# Mutating a minibinder against a putative bile acid 7-alpha dehydratase

Target, a putative bile acid 7-alpha dehydratase: MTELERLLAIEAIKRLKARYFRCVDTKDWDGFATVFAPDVRLDIDVPGTVLSGPAQIVESVRTALAGCTAVHHGFQAEIDITSATTAKGIWAMEDILRWSADSAFPNQALHGYGHYIETYELIDGDWLIKTSRLQRLRVDIEAAQKP

Starting binder: KKKTKKEILRELLVFLDFSYLRIDQRYKDLVDNGDDMDDEEKERLKKEYERELEELEKAMKEVQEEIEKQ

Co-folded model of the target and the binder:
């Protein structure tokens, strides 16, 4: 792999992750499904909760974010191209989530900090997310007030 | 308008996740910032959080397994 090919792959992975954030935050579920490899595995830093494949991920995330104003940001990417078709990345991340009063989780608010720890695969000319784990360092949650 | 069993289970999993994250954060705060607390009380509370986290983890695994059966 040439140095130019390596740098272009890194840029493509940065664009991939930007698309991930934009799609989930705007509830573009069709676009969100496109960022994942067909055999993707997502571990959301909740024990016993590993999601497999784009359809399961979309359904789970869509359900969790129903009635939620969501903002997800990634920063300070450390991306390592490990072969012609594989890569790994670590992203600092922040999420800011607020559920509406008429949602299934009324007036819950979450502000989380941590890292995405990910692998990527080049499939048919596209870099896609192959595995992703959210490792949380801090979560500030405001529970709904009891009447 | 009636929720399916799968929808109810997915909402339960989200609720358990909130509980887990809340307790996990209290545990981390205790470990990192509990220096003013009596050592015996700190250890008692730490073990209580550890037990609660373990119970939540077990419940979440069971709910996820039930979702997968649907």
């Amino acid at each position: 792999m040439t140095e130019l090919e390596r740098l272009l792959a890194i840029e493509a992975i940065k664009r991939l992750k930007a698309r991930y954030f934009r799609c989930v935050d705007t509830k573009d579920w069709d676009g969100f499904a496109t960022v994942f490899a067909p055999d993707v595995r997502l571990d959301i830093d909740v024990p016993g909760t590993v999601l497999s494949g784009p359809a399961q991920i979309v359904e789970s995330v869509r359900t969790a974010l129903a009635g939620c104003t969501a903002v997800h940001h990634g920063f300070q990417a450390e991306i390592d191209i490990t072969s012609a078709t594989t890569a790994k990345g670590i992203w600092a991340m922040e999420d800011i989530l607020r559920w509406s009063a008429d949602s299934a989780f009324p007036n819950q608010a979450l502000h989380g900090y941590g890292h995405y720890i990910e692998t990527y695969e080049l499939i048919d000319g596209d870099w896609l997310i192959k595995t992703s784990r959210l490792q949380r360092l801090r979560v500030d949650i405001e529970a709904a007030q009891k009447p | 308008k009636k929720k399916t069993k799968k929808e109810i289970l997915r909402e339960l999993l989200v609720f358990l996740d909130f509980s887990y994250l809340r307790i996990d954060q209290r545990y981390k705060d205790l470990v990192d910032n509990g220096d003013d607390m009596d050592d015996e009380e700190k250890e008692r509370l730490k073990k209580e959080y550890e037990r609660e986290l373990e119970e939540l983890e077990k419940a979440m695994k069971e709910v996820q397994e039930e979702i997968e059966k649907q």

All structures and binding outcomes here are predictions from modeled complexes, not measurements.

## p.Phe18Leu

Does binding get worse or better with p.Phe18Leu?

Prediction: Much worse, most likely, so the starting binder stays. Phe18, on the binder's first helix, lies against target Trp99, Phe105 and Gln108. With leucine, the binder cannot be placed reliably, suggesting that this design depends on the ring's broad nonpolar surface.

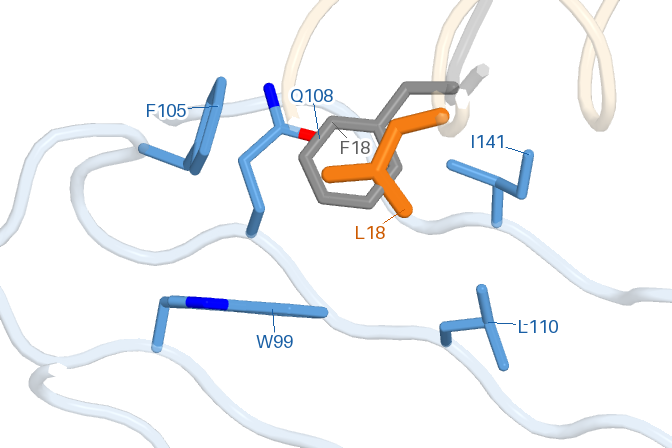
p.Phe18Leu near target Trp99, Phe105 and Gln108, with the old side chain gray, the new one orange and target residues blue. Throughout, dashed lines are the polar contacts of just the one model drawn; some don't hold up in repeat predictions, and the text doesn't count them.

## p.Arg10Leu

Would swapping the best design so far for the p.Arg10Leu variant improve our hit?

Prediction: Yes, an improvement, and it is carried forward. Arg10, on the first helix, forms a salt bridge with target Glu59. Leucine still touches Glu59 and adds target Thr63, while binder Lys6 takes over the bridge. The binder probably gains nonpolar contact without sacrificing the charge pair.

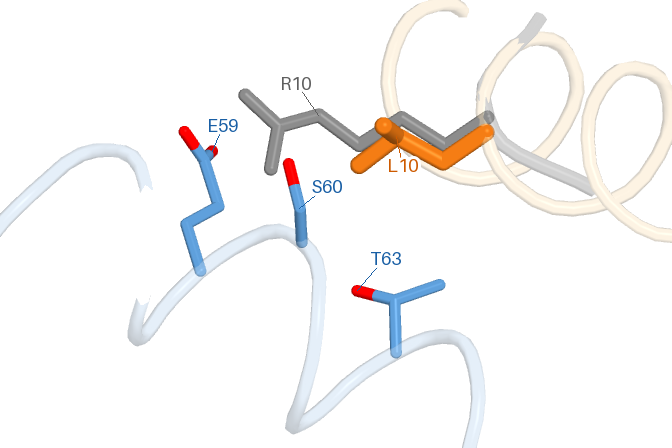
p.Arg10Leu beside target Glu59, Ser60 and Thr63.

## p.Lys28Ser

Does p.Lys28Ser improve or worsen binding?

Prediction: It worsens it and is dropped. Lys28, further along the first helix, hydrogen-bonds to the backbone of target Arg136. Serine, probably too short to reach, makes no lasting contact. Binder Gln25 also loses target Arg138, although binder Arg22 gains a hydrogen bond to target Gln108.

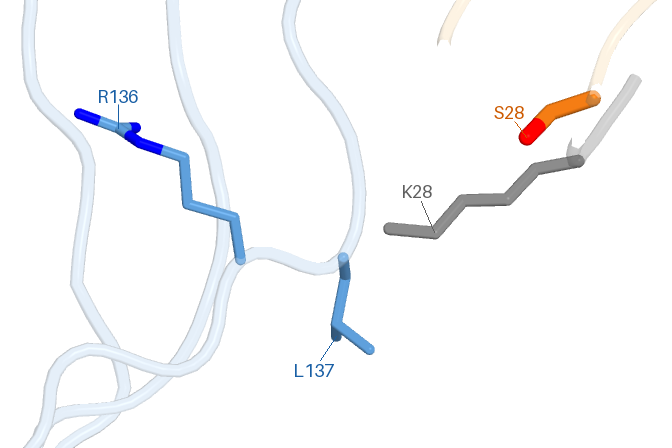
p.Lys28Ser beside target Arg136 and Leu137.

## p.Val14Asn and p.Phe18Leu

Would p.Val14Asn with p.Phe18Leu hurt how this binder sticks?

Prediction: Yes, badly, and neither is kept. Binder Val14 sits against target Ala64 and Phe105, a helical turn from Phe18. The double mutant has no dependable modeled position. Polar asparagine seems ill suited to this nonpolar patch, but p.Phe18Leu alone has a similar effect on the starting binder, so asparagine's share is unknown.

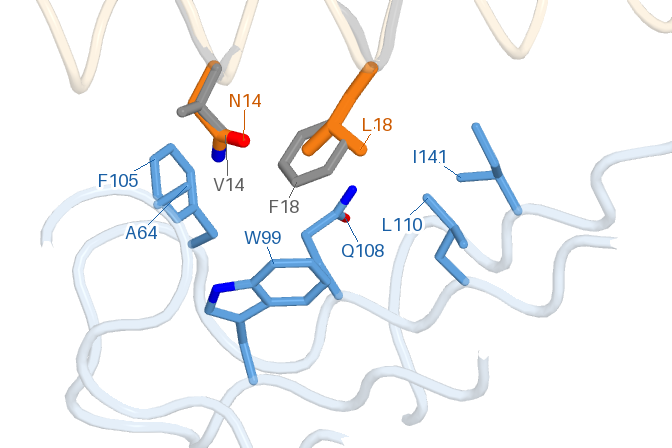
p.Val14Asn and p.Phe18Leu, overlaid on the earlier design's pose, near target Ala64, Trp99 and Phe105.

## p.Arg22Val and p.Gln25Ile

What do p.Arg22Val and p.Gln25Ile together do to binding?

Prediction: They impair it severely and are discarded. On the first helix, Arg22 rests on target Ile141, while Gln25 meets target Arg138 and hydrogen-bonds to the backbone of Val139. The mutant's placement is uncertain. Both replacements are branched hydrocarbons whose side chains cannot hydrogen-bond, so lost reach and polarity may both matter.

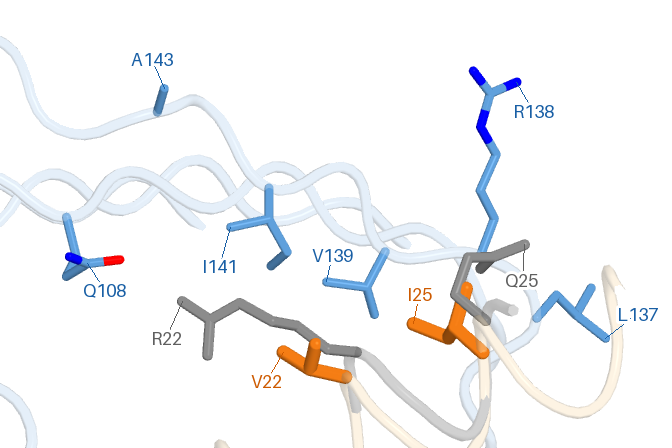
p.Arg22Val and p.Gln25Ile near target Arg138, Val139 and Ile141.

## p.Phe18Trp

For binding, is p.Phe18Trp an improvement or a regression over the best design so far?

Prediction: A regression, so Phe18 stays. Tryptophan meets the same target residues as phenylalanine: Trp99, Phe105 and Gln108. The contacts do not explain the decline, though the larger ring may fit less comfortably.

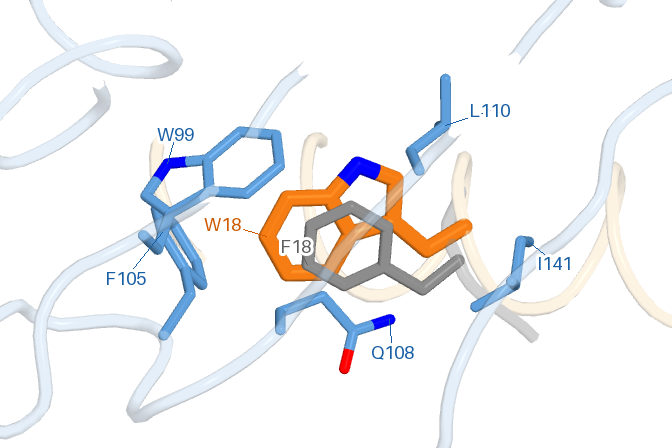
p.Phe18Trp near target Trp99, Phe105 and Gln108.

## p.Asp17Thr

Can you tell me whether binding gets worse or better with p.Asp17Thr?

Prediction: Better, most likely, and this becomes the best design so far. Both residues, midway along the first helix, touch target Val46. Threonine offers a methyl group and removes a negative charge near target Asp45, plausibly a better match for this loop. Binder Leu21 also gains target Arg136, and binder Arg22 hydrogen-bonds to target Gln108.

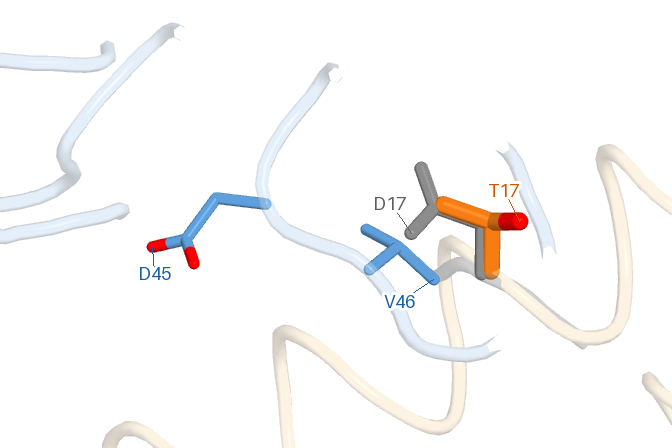
p.Asp17Thr beside target Asp45 and Val46.

## p.Glu11Ala and p.Glu57Arg

Would switching to the variant with p.Glu11Ala and p.Glu57Arg improve our hit?

Prediction: No, a large setback, and both are dropped. Binder Glu11 lies against target Ala104 and Phe105, whereas alanine only grazes Thr63 and Phe105. On the second helix, Arg57 touches target Pro47 as glutamate does, and binder Leu21 loses target Arg136. Either the shortened side chain or the reversed charge could be responsible.

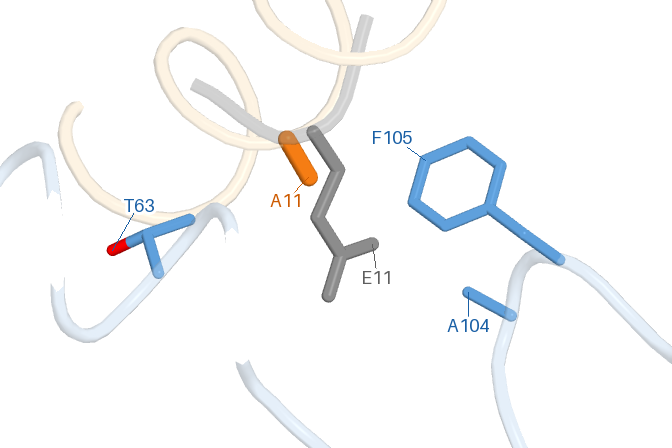
p.Glu11Ala near target Thr63, Ala104 and Phe105.

## p.Gln64Leu

Does p.Gln64Leu improve or worsen binding to the target?

Prediction: It worsens it, so Gln64 stays. This second-helix glutamine just brushes target Gly48, and leucine only skims Gly48 and Thr49. Binder Tyr20 gains target Val46, but binder Leu21 loses target Arg136. In this design, leucine seems to find too little surface to bury.

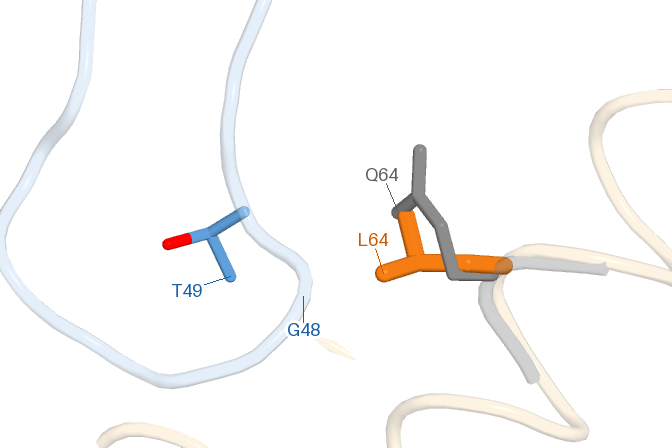
p.Gln64Leu beside target Gly48 and Thr49.

## p.Leu10Thr

Would p.Leu10Thr hurt the binder's hold on the target?

Prediction: Yes, it should hurt, and Leu10 is retained. Leucine spans target Glu59 and Thr63, while threonine reaches only Thr63. Binder Phe18 loses target Gln108, although binder Tyr20 gains target Val46. Taken with the arginine result, this suggests that position 10 benefits from both length and nonpolar character.

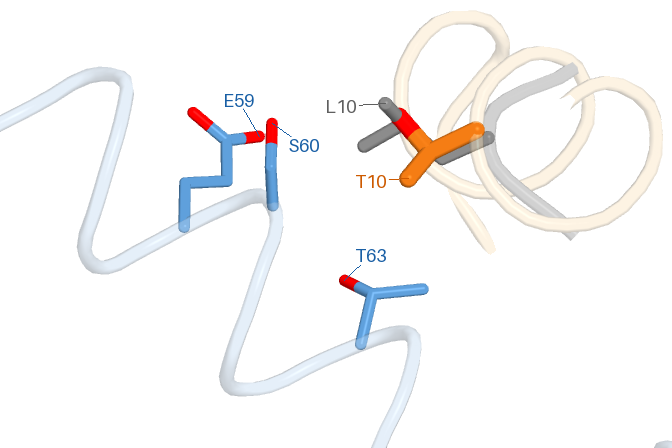
p.Leu10Thr beside target Glu59, Ser60 and Thr63.

## p.Phe18Leu and p.Met60Ala

What do p.Phe18Leu and p.Met60Ala together do to binding?

Prediction: They enhance it, and both are carried forward. Leu18 keeps only target Phe105 as a close partner, while Ala60, on the second helix, touches target Val46 as methionine does. Binder Leu13, Thr17 and Tyr20 gain target Ile44, Asp45 and Val46, respectively. Binder Glu11 loses target Phe105, and binder Leu21 loses target Arg136.

Smaller side chains may let the binder settle closer to the target's Ile44 loop. Leu18, so costly earlier, now accompanies both Ala60 and Thr17, so its effect appears to depend on context.

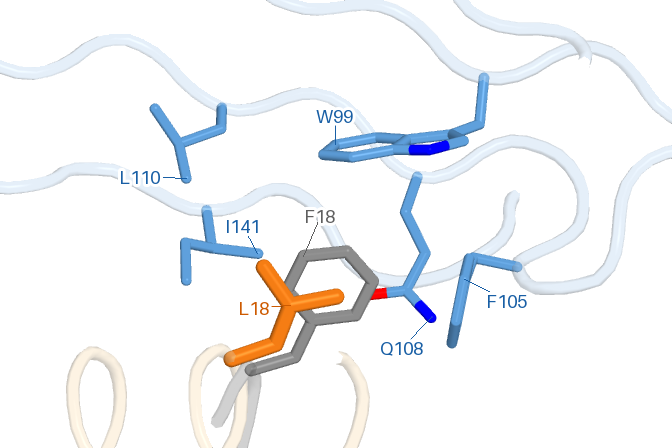
p.Phe18Leu near target Trp99, Phe105 and Gln108.

## p.Phe15Met and p.Glu54Lys

Is p.Phe15Met with p.Glu54Lys an improvement or a regression for binding?

Prediction: Neither; it performs about on par and is not adopted. Binder Phe15 only brushes target Phe105, whereas flexible methionine settles against it, as does binder Glu11. Position 54, on the second helix, stays essentially clear of the target with either charge. Added contact evidently need not improve the prediction.

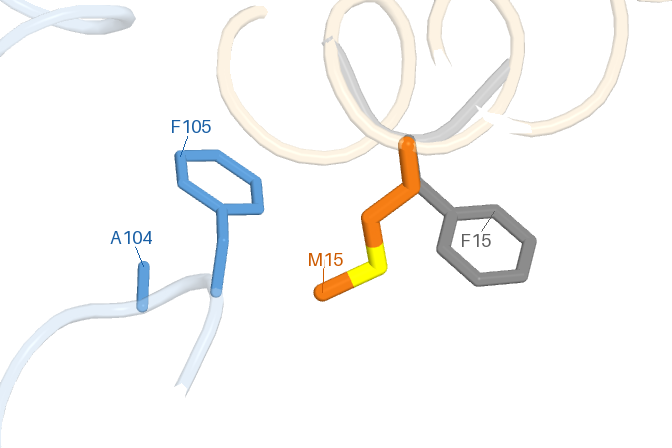
p.Phe15Met beside target Ala104 and Phe105.

## p.Leu21Tyr and p.Glu68Lys

Does binding get worse or better with p.Leu21Tyr and p.Glu68Lys?

Prediction: Worse, most likely, and neither is kept. Binder Leu21 touches target Asp45 and Val139; tyrosine keeps Val139 and reaches Leu110, Arg136 and Ile141. Near the binder's end, Lys68 gives up glutamate's faint contact with target Gln56. Despite gains elsewhere, both position 21 and binder Thr17 lose target Asp45. The bulky ring may push the helix off that loop, but the lysine could also contribute.

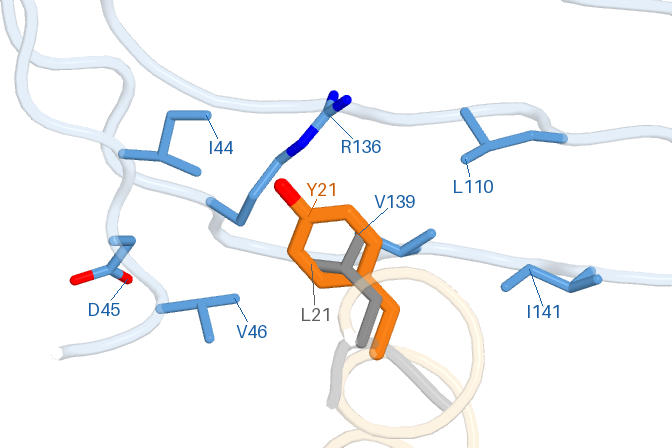
p.Leu21Tyr near target Asp45, Leu110, Arg136, Val139 and Ile141.

## p.Glu11Asp

Would replacing the best design so far with the p.Glu11Asp variant improve our hit?

Prediction: No, it is a lateral change, and Glu11 stays. Glutamate rests on target Ala104, while the shorter aspartate only grazes Thr63, Ala104 and Phe105. The charge is preserved, and close contact here seems dispensable in this design.

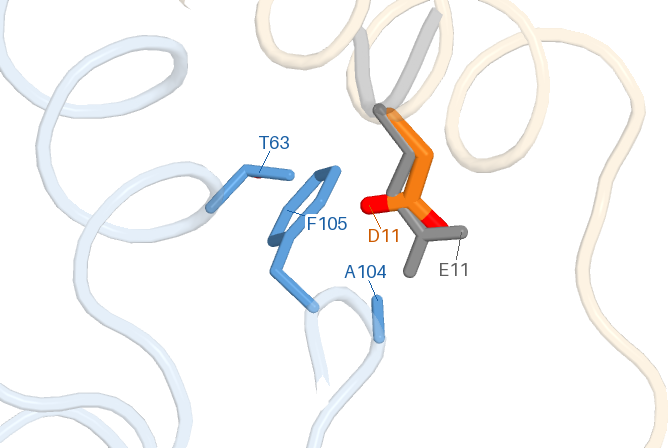
p.Glu11Asp near target Thr63, Ala104 and Phe105.

## p.Glu7Gln, p.Asn33Tyr and p.Gln64Leu

Do p.Glu7Gln, p.Asn33Tyr and p.Gln64Leu together improve or worsen binding?

Prediction: They improve it, and all are carried forward. On the first helix, position 7 skims target Thr63 before and after, and position 33 makes no sustained contact. Binder Gln64 by now rests on target Thr49, and leucine extends this to Leu51. Binder Glu68 gains a hydrogen bond to target Gln56, while binder Thr17 loses target Asp45.

Leu64 now has a nonpolar partner that it lacked earlier, which may explain the different outcome, but no single mutation can be credited.

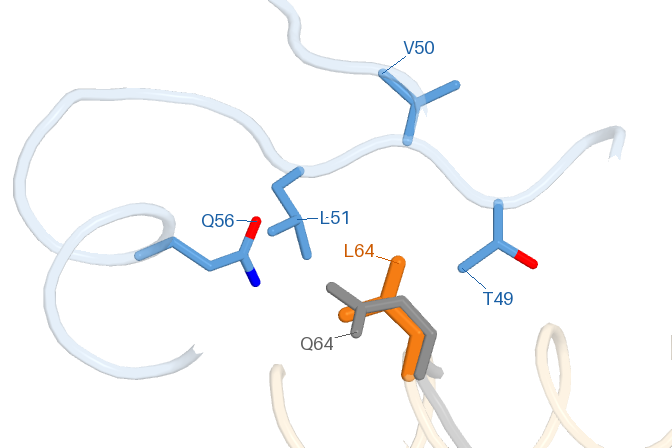
p.Gln64Leu near target Thr49, Val50, Leu51 and Gln56.

## p.Lys6Tyr, p.Ala60Tyr and p.Lys61His

Would p.Lys6Tyr, p.Ala60Tyr and p.Lys61His hurt how this binder sticks?

Prediction: Yes, considerably, and all are dropped. Tyr6 touches target Glu59 but cannot replace lysine's salt bridge. Tyr60 spreads from target Val46 to Ile44 and Thr49. His61 hydrogen-bonds to target Thr49 and the Pro47 backbone, where lysine only brushes Thr49.

Despite these and other gains, binder Leu10, Leu13 and Thr17 lose target Ser60, Ile44 and Val46, respectively. Bulk at position 60 may displace the first helix, and the lost charge pair may add to the cost.

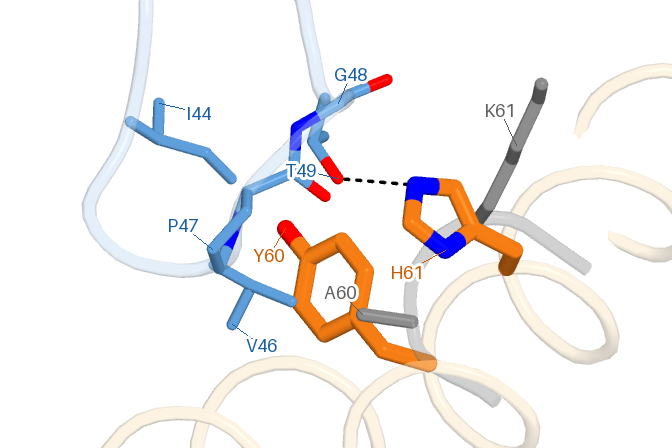
p.Ala60Tyr and p.Lys61His near target Ile44, Val46, Pro47, Gly48 and Thr49.

## p.Gln7Ser, p.Thr17Leu and p.Leu64Asn

What do p.Gln7Ser, p.Thr17Leu and p.Leu64Asn do to binding?

Prediction: They impair it greatly, and none is kept. Ser7 grazes target Thr63 as glutamine does. Leu17 adds target Ile44 to threonine's Val46 contact, while Asn64 hydrogen-bonds to target Thr49 but gives up Leu51. Binder Leu10, Leu13 and Leu21 lose target Ser60, Ile44 and Asp45, respectively. Crowding at position 17 and lost nonpolar contact at 64 are both plausible causes.

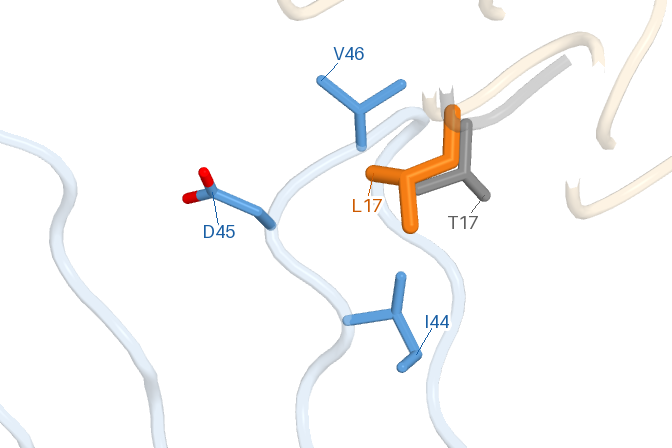
p.Thr17Leu beside target Ile44, Asp45 and Val46.

## The resulting design

The best design overall carries p.Glu7Gln, p.Arg10Leu, p.Asp17Thr, p.Phe18Leu, p.Asn33Tyr, p.Met60Ala and p.Gln64Leu. It is predicted to bind far better than the starting binder, with a confidently modeled interface.

Final binder: KKKTKKQILLELLVFLTLSYLRIDQRYKDLVDYGDDMDDEEKERLKKEYERELEELEKAAKEVLEEIEKQ

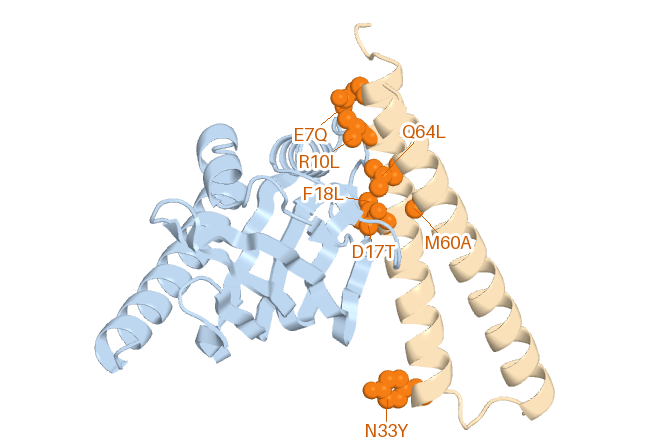
The whole final complex, with the target pale blue, the binder pale orange and side chains that differ from the start as orange spheres.

## What does this target want from a binder?

The predictions favor a largely nonpolar face on the binder's first helix: Leu10 against target Ser60 and Thr63, Leu13 against Ile44, Val14 against Ala64 and Phe105, Tyr20 against Val46 and Pro47, and Leu21 against Asp45 and Val139. Beside target Val46, they favor compact, uncharged residues, Thr17 and Ala60. Binder Leu18, on target Phe105, and Leu64, on target Thr49 and Leu51, are favored only in combination with other mutations.

Polar side chains with reach border this face. Binder Lys6 and Asp29 form salt bridges with target Glu59 and Arg138. Binder Arg22, Gln25, Lys28 and Glu68 hydrogen-bond to target Gln108, the Val139 backbone, the Arg136 backbone and Gln56, respectively. Of these, only Lys28 is tested alone.

The predictions disfavor serine at binder position 28, threonine at 10, tryptophan at 18, and replacing Arg22 and Gln25 together with branched hydrocarbons. Designs with larger residues at 17, 21 or 60 also fare worse, though always alongside other mutations. Overall, a close fit along the first helix appears to matter more than extra contacts from bigger side chains.